Scientist: The site on our target, the bacterial ribonuclease VapC, poses a chemical problem: how do you cover greasy helical side chains while accommodating the polar groups beside them? We start from a 63-residue minibinder.

Target: MATIELCFDTNILIDFLKNREPGATALEKALSDYHCGITSITHYELLYGMARARYSIGEEVMAEALIVLPLDRVAAALAARLHANLVHANQDIGVKDTLIAAICLSQKVPLLTANIRHFSRVAGLNVLDPHWESNRGHDKAE

Starting binder: DLEEIKKIIREIVEEGIKKGLSYKEIEDIVYKRLSGYGSDELKRFIRLYILKAFLEVKYFEKR

Folding the sequences together gives this model.
Amino acid sequence: MATIELCFDTNILIDFLKNREPGATALEKALSDYHCGITSITHYELLYGMARARYSIGEEVMAEALIVLPLDRVAAALAARLHANLVHANQDIGVKDTLIAAICLSQKVPLLTANIRHFSRVAGLNVLDPHWESNRGHDKAE
Amino acid sequence: DLEEIKKIIREIVEEGIKKGLSYKEIEDIVYKRLSGYGSDELKRFIRLYILKAFLEVKYFEKR
Repeated sequence: MATIELCFDTNILIDFLKNREPGATALEKALSDYHCGITSITHYELLYGMARARYSIGEEVMAEALIVLPLDRVAAALAARLHANLVHANQDIGVKDTLIAAICLSQKVPLLTANIRHFSRVAGLNVLDPHWESNRGHDKAE
Repeated sequence: DLEEIKKIIREIVEEGIKKGLSYKEIEDIVYKRLSGYGSDELKRFIRLYILKAFLEVKYFEKR
């Protein structure tokens, strides 16, 4: 099993499922270049959305096929510190986004998301928007 | 039938990955091969099955 190199946020996955841009193309490009996964929080969001709607657009296919990074002891401790620091700085992004960020930070993987405003507040997190180019290290003048 | 469509998709995905084709290139080959199928439900199934097959072949060892 390959090491995960990039995580998708929920909005990217929903874009793909609905064949909407920018997430559909962003996901396809990422799959070509990287071993991709999702956080356990994103896994929850997919399945909850399907359960609440009582209708599937393919969430269960994605949830089963994508590797899921856990909210483990290290990630949870980091999330607690991160969340407190953000609240203290009056930059709270909410508990779900804090947990997602902490999982990605603890695993040292970038997060591909349309919610740049929230995740850009997280120091050290590599945040890629859906217009991000998947040619990291190849397309630079080197 | 549906099982034949799954087999066609998997063969194209396996070959495309061996050749180093992008996800989009593989997708385009599948759509061209199966262009005679018209229902929106079948098109959605094909789209999801390409993803499933790609992840199974590329990210997981053969079972």

Colleague: The structures, and every verdict on whether binding rises, falls or holds, are computed rather than measured. Initially, the binder's third helix lies against target F16, L31, M62, A65 and L66, while its second passes target E28.

Scientist: Binder E27 sits near the like-charged target E28, and binder Y59 touches target H35 and C36, hydrogen-bonding to the backbone of Y34 and C36. Following E27I and Y59I, how does binding compare with the start?

Colleague: It is predicted to be worse. I27 meets target E28 and I59 meets target I67, but the tyrosine's hydrogen bonds vanish, as do binder K58's. Those losses may matter, though neither substitution is isolated.

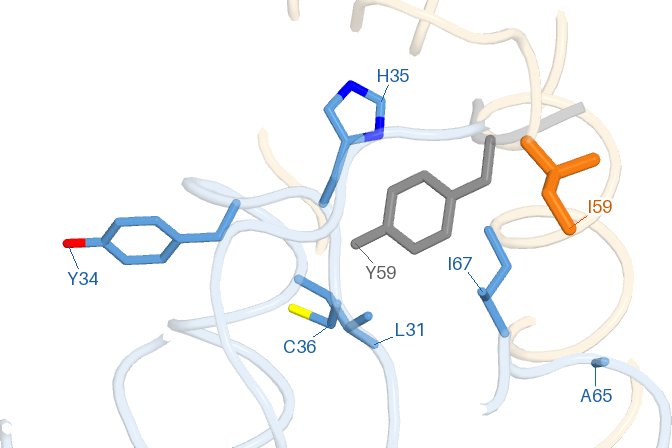
Y59I near target H35, C36 and I67, with the old side chain gray, the new orange and target residues blue. Here and below, any dashes link polar atoms that lie close in one sampled model; the description keeps to bonds found in a majority of the models.

Scientist: Does K62A, at a loop position without steady target contact, improve affinity?

Colleague: No, predicted affinity is steady. Alanine only grazes target A2 and H35. We keep the start, since only improvements carry forward.

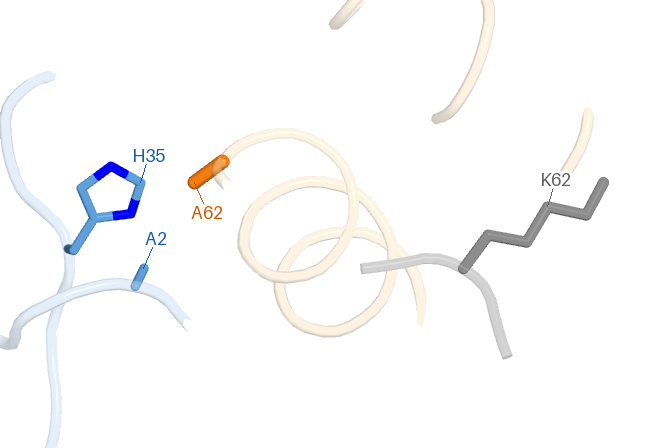
K62A near target A2 and H35, with the old binder laid onto the new pose.

Scientist: Binder L48, in the third helix, rests on target G58. How does L48F fare?

Colleague: Far worse, by prediction. The ring reaches target L17, I57, G58 and V61, so lost contact is no explanation. Perhaps its bulk fits poorly so near the target backbone.

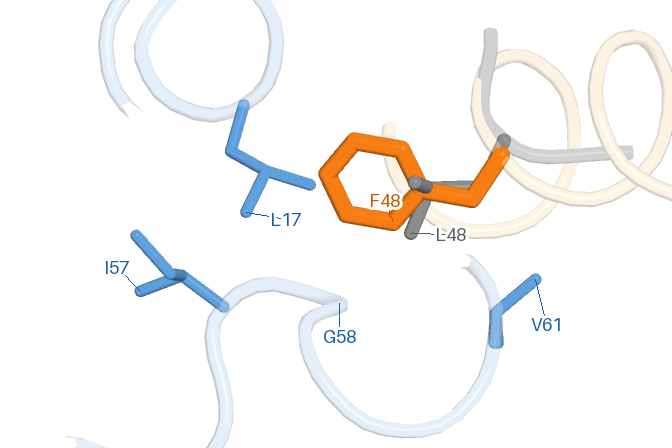
L48F beside target L17, I57, G58 and V61.

Scientist: Binder E27 neighbors target E28, and binder R44 brushes target Y55 and I57. How does binding compare after E27Y and R44V?

Colleague: The mutant is expected to bind worse. Y27 finds no steady partner and V44 skims target I57, although binder Y23 gains target F16. The contacts leave the drop unexplained.

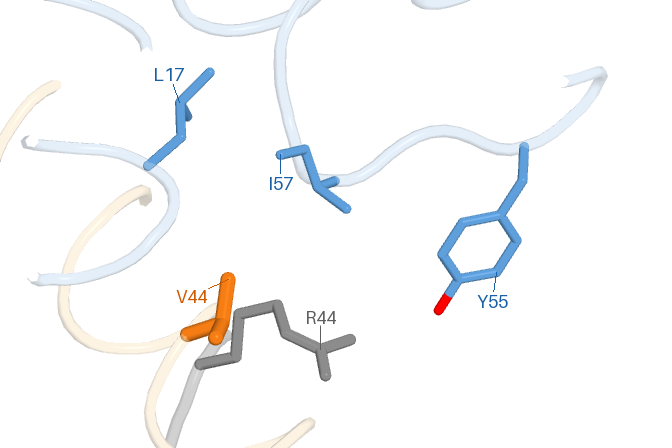
R44V with target L17, Y55 and I57.

Scientist: Binder K24, in the second helix, lightly touches target E28. Does K24N raise affinity?

Colleague: No, computed affinity holds. Asparagine grazes target E28, K29 and S32, and binder K58 loses its bond to target S32. Position 24 seems peripheral.

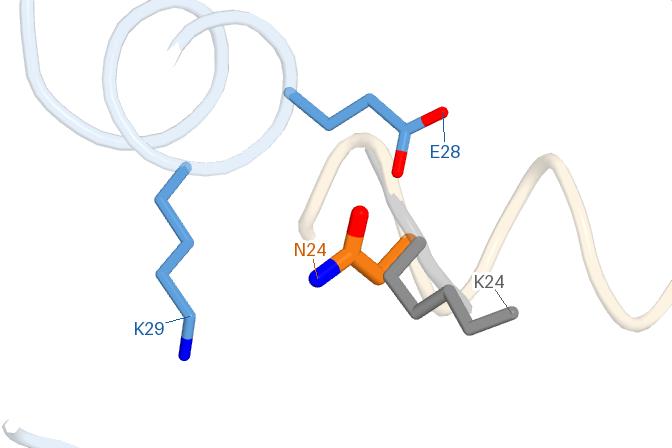
K24N near target E28 and K29.

Scientist: Binder F54, in the third helix, lies against target L31. How does F54V fare?

Colleague: It fares worse in the prediction. Valine makes no lasting contact, probably because it is too short to reach that leucine.

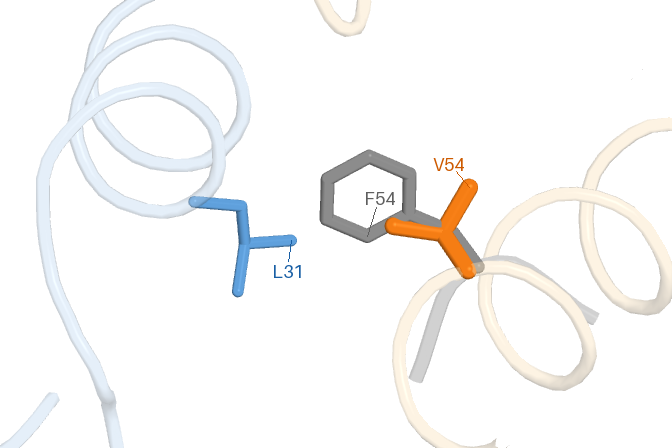
F54V opposite target L31.

Scientist: And how does binding compare when F54K replaces that same ring on target L31?

Colleague: It is predicted to be far worse, with no reliable bound arrangement. Lysine has length, but presumably pays heavily for bringing charge to a greasy surface.

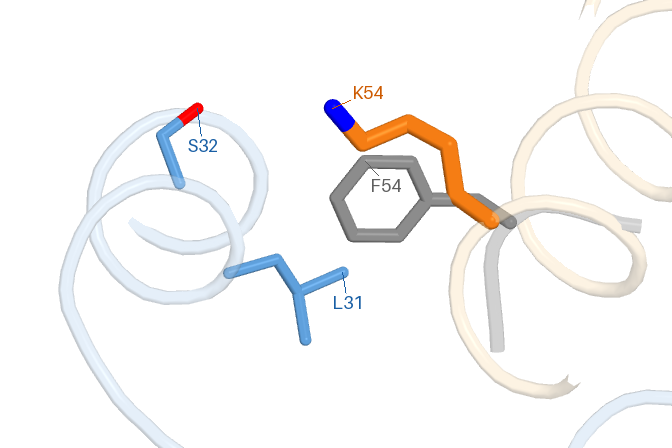
F54K with target L31 and S32.

Scientist: Next door, binder L55 covers target A65 and L66. Does L55E improve affinity?

Colleague: No, modelled affinity drops. Glutamate contacts target L31 instead, and neighboring contacts shift. A carboxylate is costly to strip of water, so it probably suits this nonpolar patch poorly.

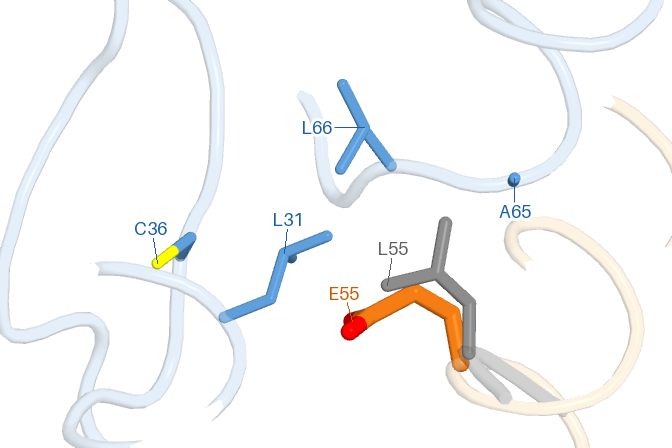
L55E among target L31, A65 and L66.

Scientist: Binder Y23 leans on target E28 and L31, with a backbone hydrogen bond to S32, while binder K52 touches target V61. How does Y23R with K52Y fare?

Colleague: Far worse, computationally, and no trustworthy pose emerges. Losing aromatic cover over target L31 could be responsible, but this pair cannot separate the substitutions.

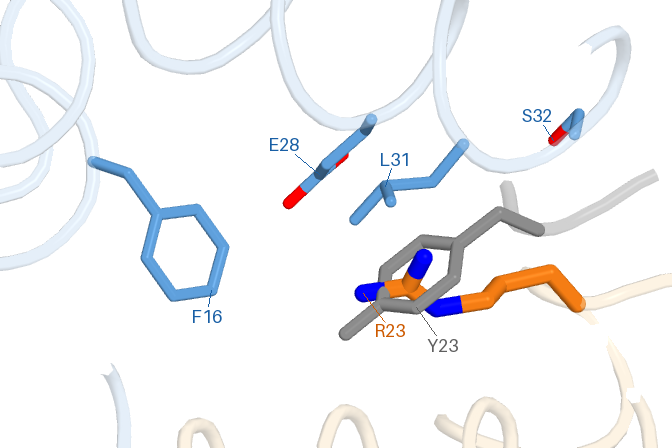
Y23R near target F16, E28, L31 and S32.

Scientist: In the third helix, binder R44 grazes target Y55 and I57, and binder F54 rests on target L31. Following R44E and F54M, how does binding compare with the start?

Colleague: It is predicted to be comparable, so neither is kept. E44 has no lasting partner, while M54 holds the contact with target L31. Binder Y23, L48 and L55 also pick up target F16, V61 and L31, respectively. Methionine seems both long and nonpolar enough to stand in for the ring, though R44E could mask a difference.

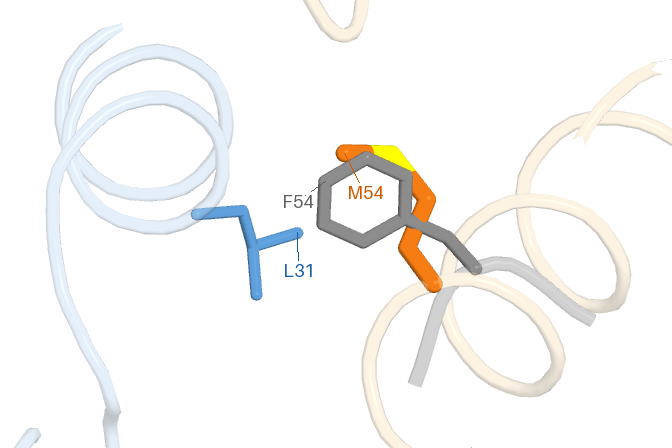
F54M beside target L31.

Scientist: Binder Y59 still contacts target H35 and C36 and bonds to the backbone of Y34 and C36. Does Y59R alone improve affinity?

Colleague: Yes, computed affinity improves, making this mutant the running best. Arginine lies against target M1 and forms a backbone-to-backbone hydrogen bond with target A2, while binder K58 loses its bonds to target L31 and S32. Reaching the target's N-terminus may outweigh the losses.

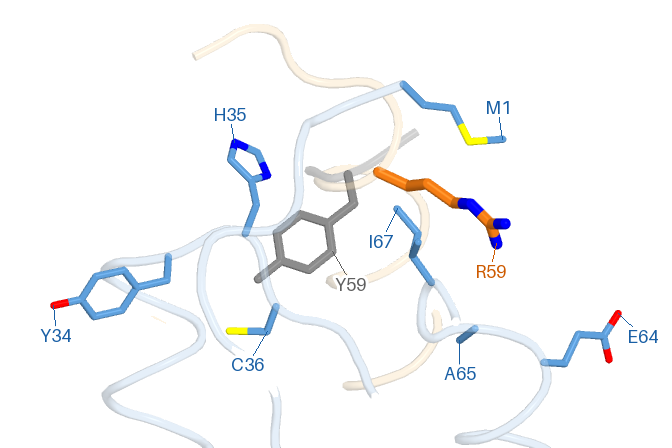
Y59R with target M1, Y34, H35 and C36.

Scientist: In the third helix, binder R47 touches target F16 and N19, hydrogen-bonding to N19 and the F16 backbone. Binder L51 contacts target F16 and M62. How does R47K with L51F fare against the running best?

Colleague: It is predicted to fare better, and both join Y59R in the running best. K47 keeps those hydrogen bonds and lies along target F16 and L17. F51 spans target F16, L31, M62, A65 and L66. The ring plausibly fills this hydrophobic patch more completely, though neither substitution can be credited alone.

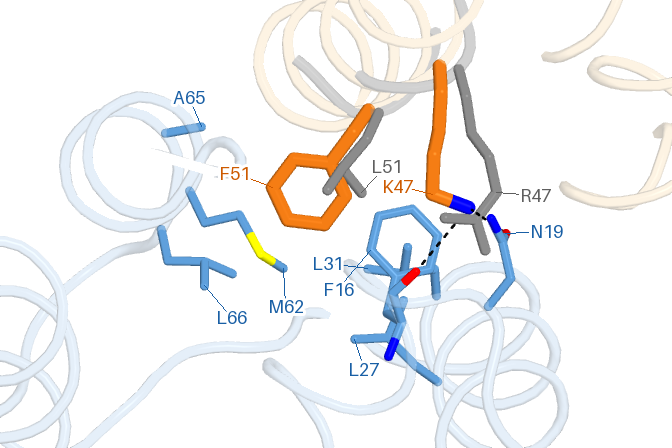
L51F and R47K among target F16, N19, L31, M62, A65 and L66.

Scientist: Binder K52 now only skims target V61 and A65, while binder L55 covers target A65 and L66. Following K52Y and L55V, how does binding compare with the running best?

Colleague: It is comparable, by prediction, so neither is kept. Y52 settles against target V61 and A65, V55 retains the leucine's partners, and binder F51 adds target L27. Staying nonpolar may suffice at 55, although the two effects could offset each other.

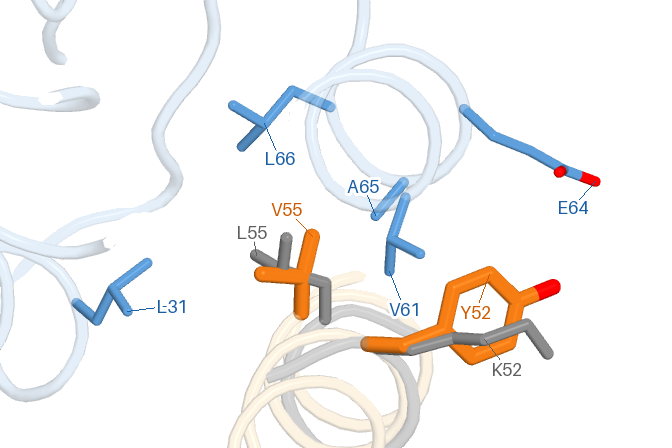
L55V and K52Y beside target V61, A65 and L66.

Scientist: Binder F51 spans the patch around target F16 and M62. Binder R59 now touches target M1 and I67 and bonds to the A65 backbone. Do F51E and R59F improve affinity?

Colleague: No, affinity is expected to drop sharply, with no dependable pose. Burying glutamate in the hydrophobic center is the likeliest cause, but R59F may contribute.

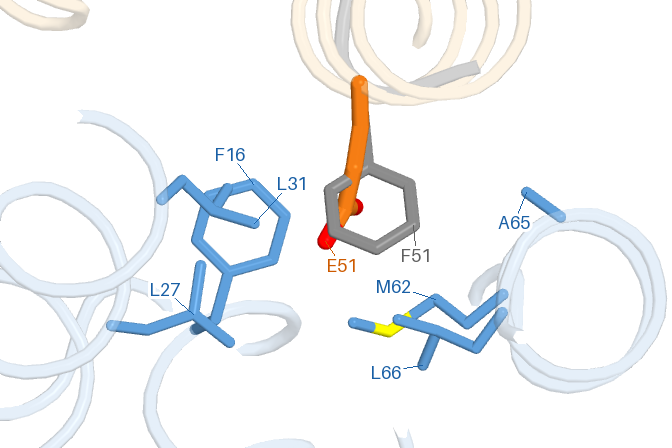
F51E laid onto the earlier design's pose, among target F16, L31, M62 and L66.

Scientist: Binder S22, in a loop, just brushes target S32. How does S22T fare?

Colleague: About equally, as modelled, and serine stays. Threonine makes the same glancing contact, so its extra methyl apparently adds little.

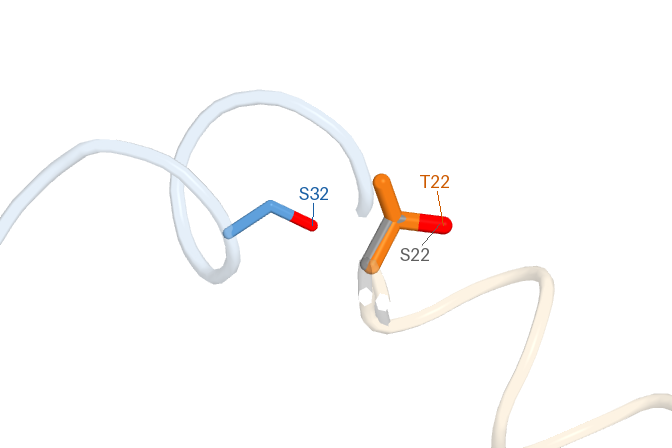
S22T beside target S32.

Scientist: How does binding compare after the reversal R59Y, replacing the arginine that meets target M1, I67 and the A65 backbone?

Colleague: It is similar in the prediction, so arginine remains. Tyrosine touches target H35 and I67 and bonds to the C36 backbone, while binder K58 gains bonds to the backbone of target L31 and Y34. Arginine's earlier advantage thus seems to depend on the surrounding sequence.

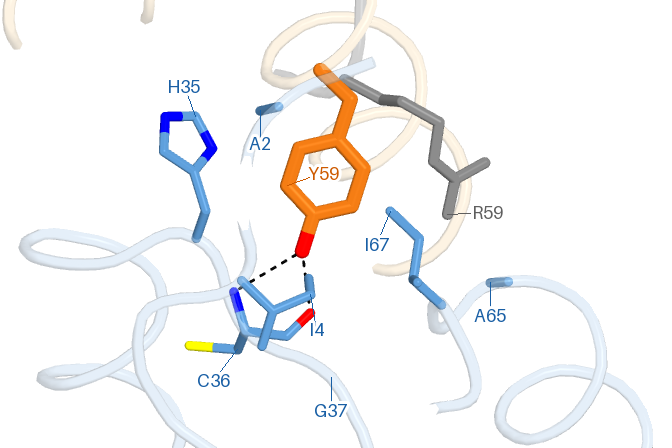
R59Y with target H35, C36, A65 and I67.

Scientist: Binder E41, in the third helix, has no steady target partner. Does E41R raise affinity?

Colleague: No, predicted affinity is steady, and the substitution is dropped. Arginine finds no partner either, which probably explains why reversing the charge matters little.

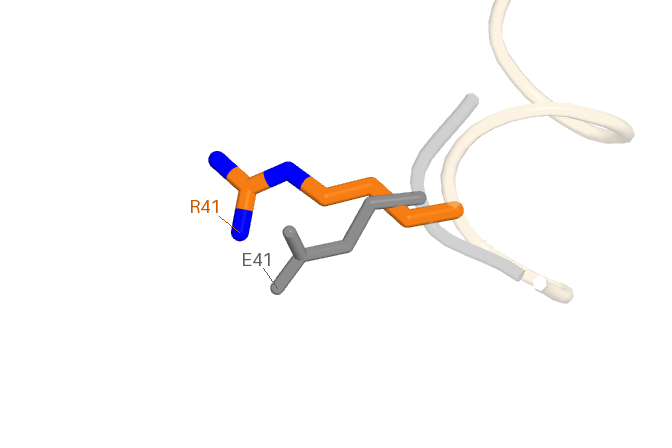
E41R, with no target residue close enough to draw.

Scientist: Which design is best overall?

Colleague: The mutant carrying R47K, L51F and Y59R. It has a confidently modelled interface and is predicted to bind far better than the start.

Final binder: DLEEIKKIIREIVEEGIKKGLSYKEIEDIVYKRLSGYGSDELKRFIKLYIFKAFLEVKRFEKR

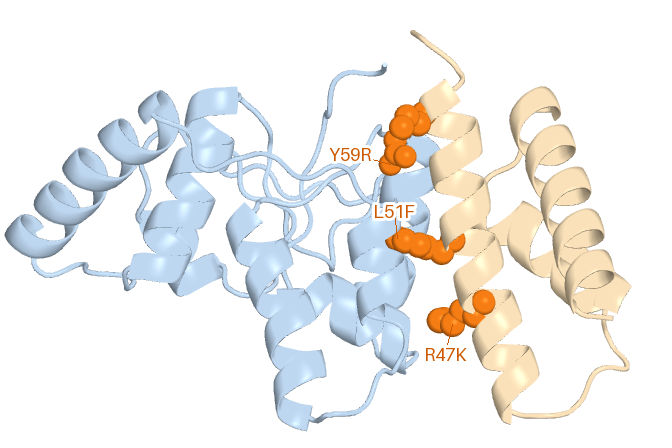
The final complex, with the target pale blue, the binder pale orange, and R47K, L51F and Y59R as orange spheres.

Scientist: So what does this target want from a binder?

Colleague: The predictions favor a nonpolar face on the third helix: phenylalanine at 51 over the central patch, leucine at 48 against target G58, a hydrophobic residue at 54 long enough to reach target L31, and an aliphatic one at 55. Around that face, they favor tyrosine at 23, lysine at 47 bonding to target N19 and the F16 backbone, and arginine or tyrosine at 59 bonding to the target backbone. They disfavor phenylalanine at 48, a short side chain at 54, and charge at 54, 55 and probably 51. More contacts alone do not ensure better predicted binding.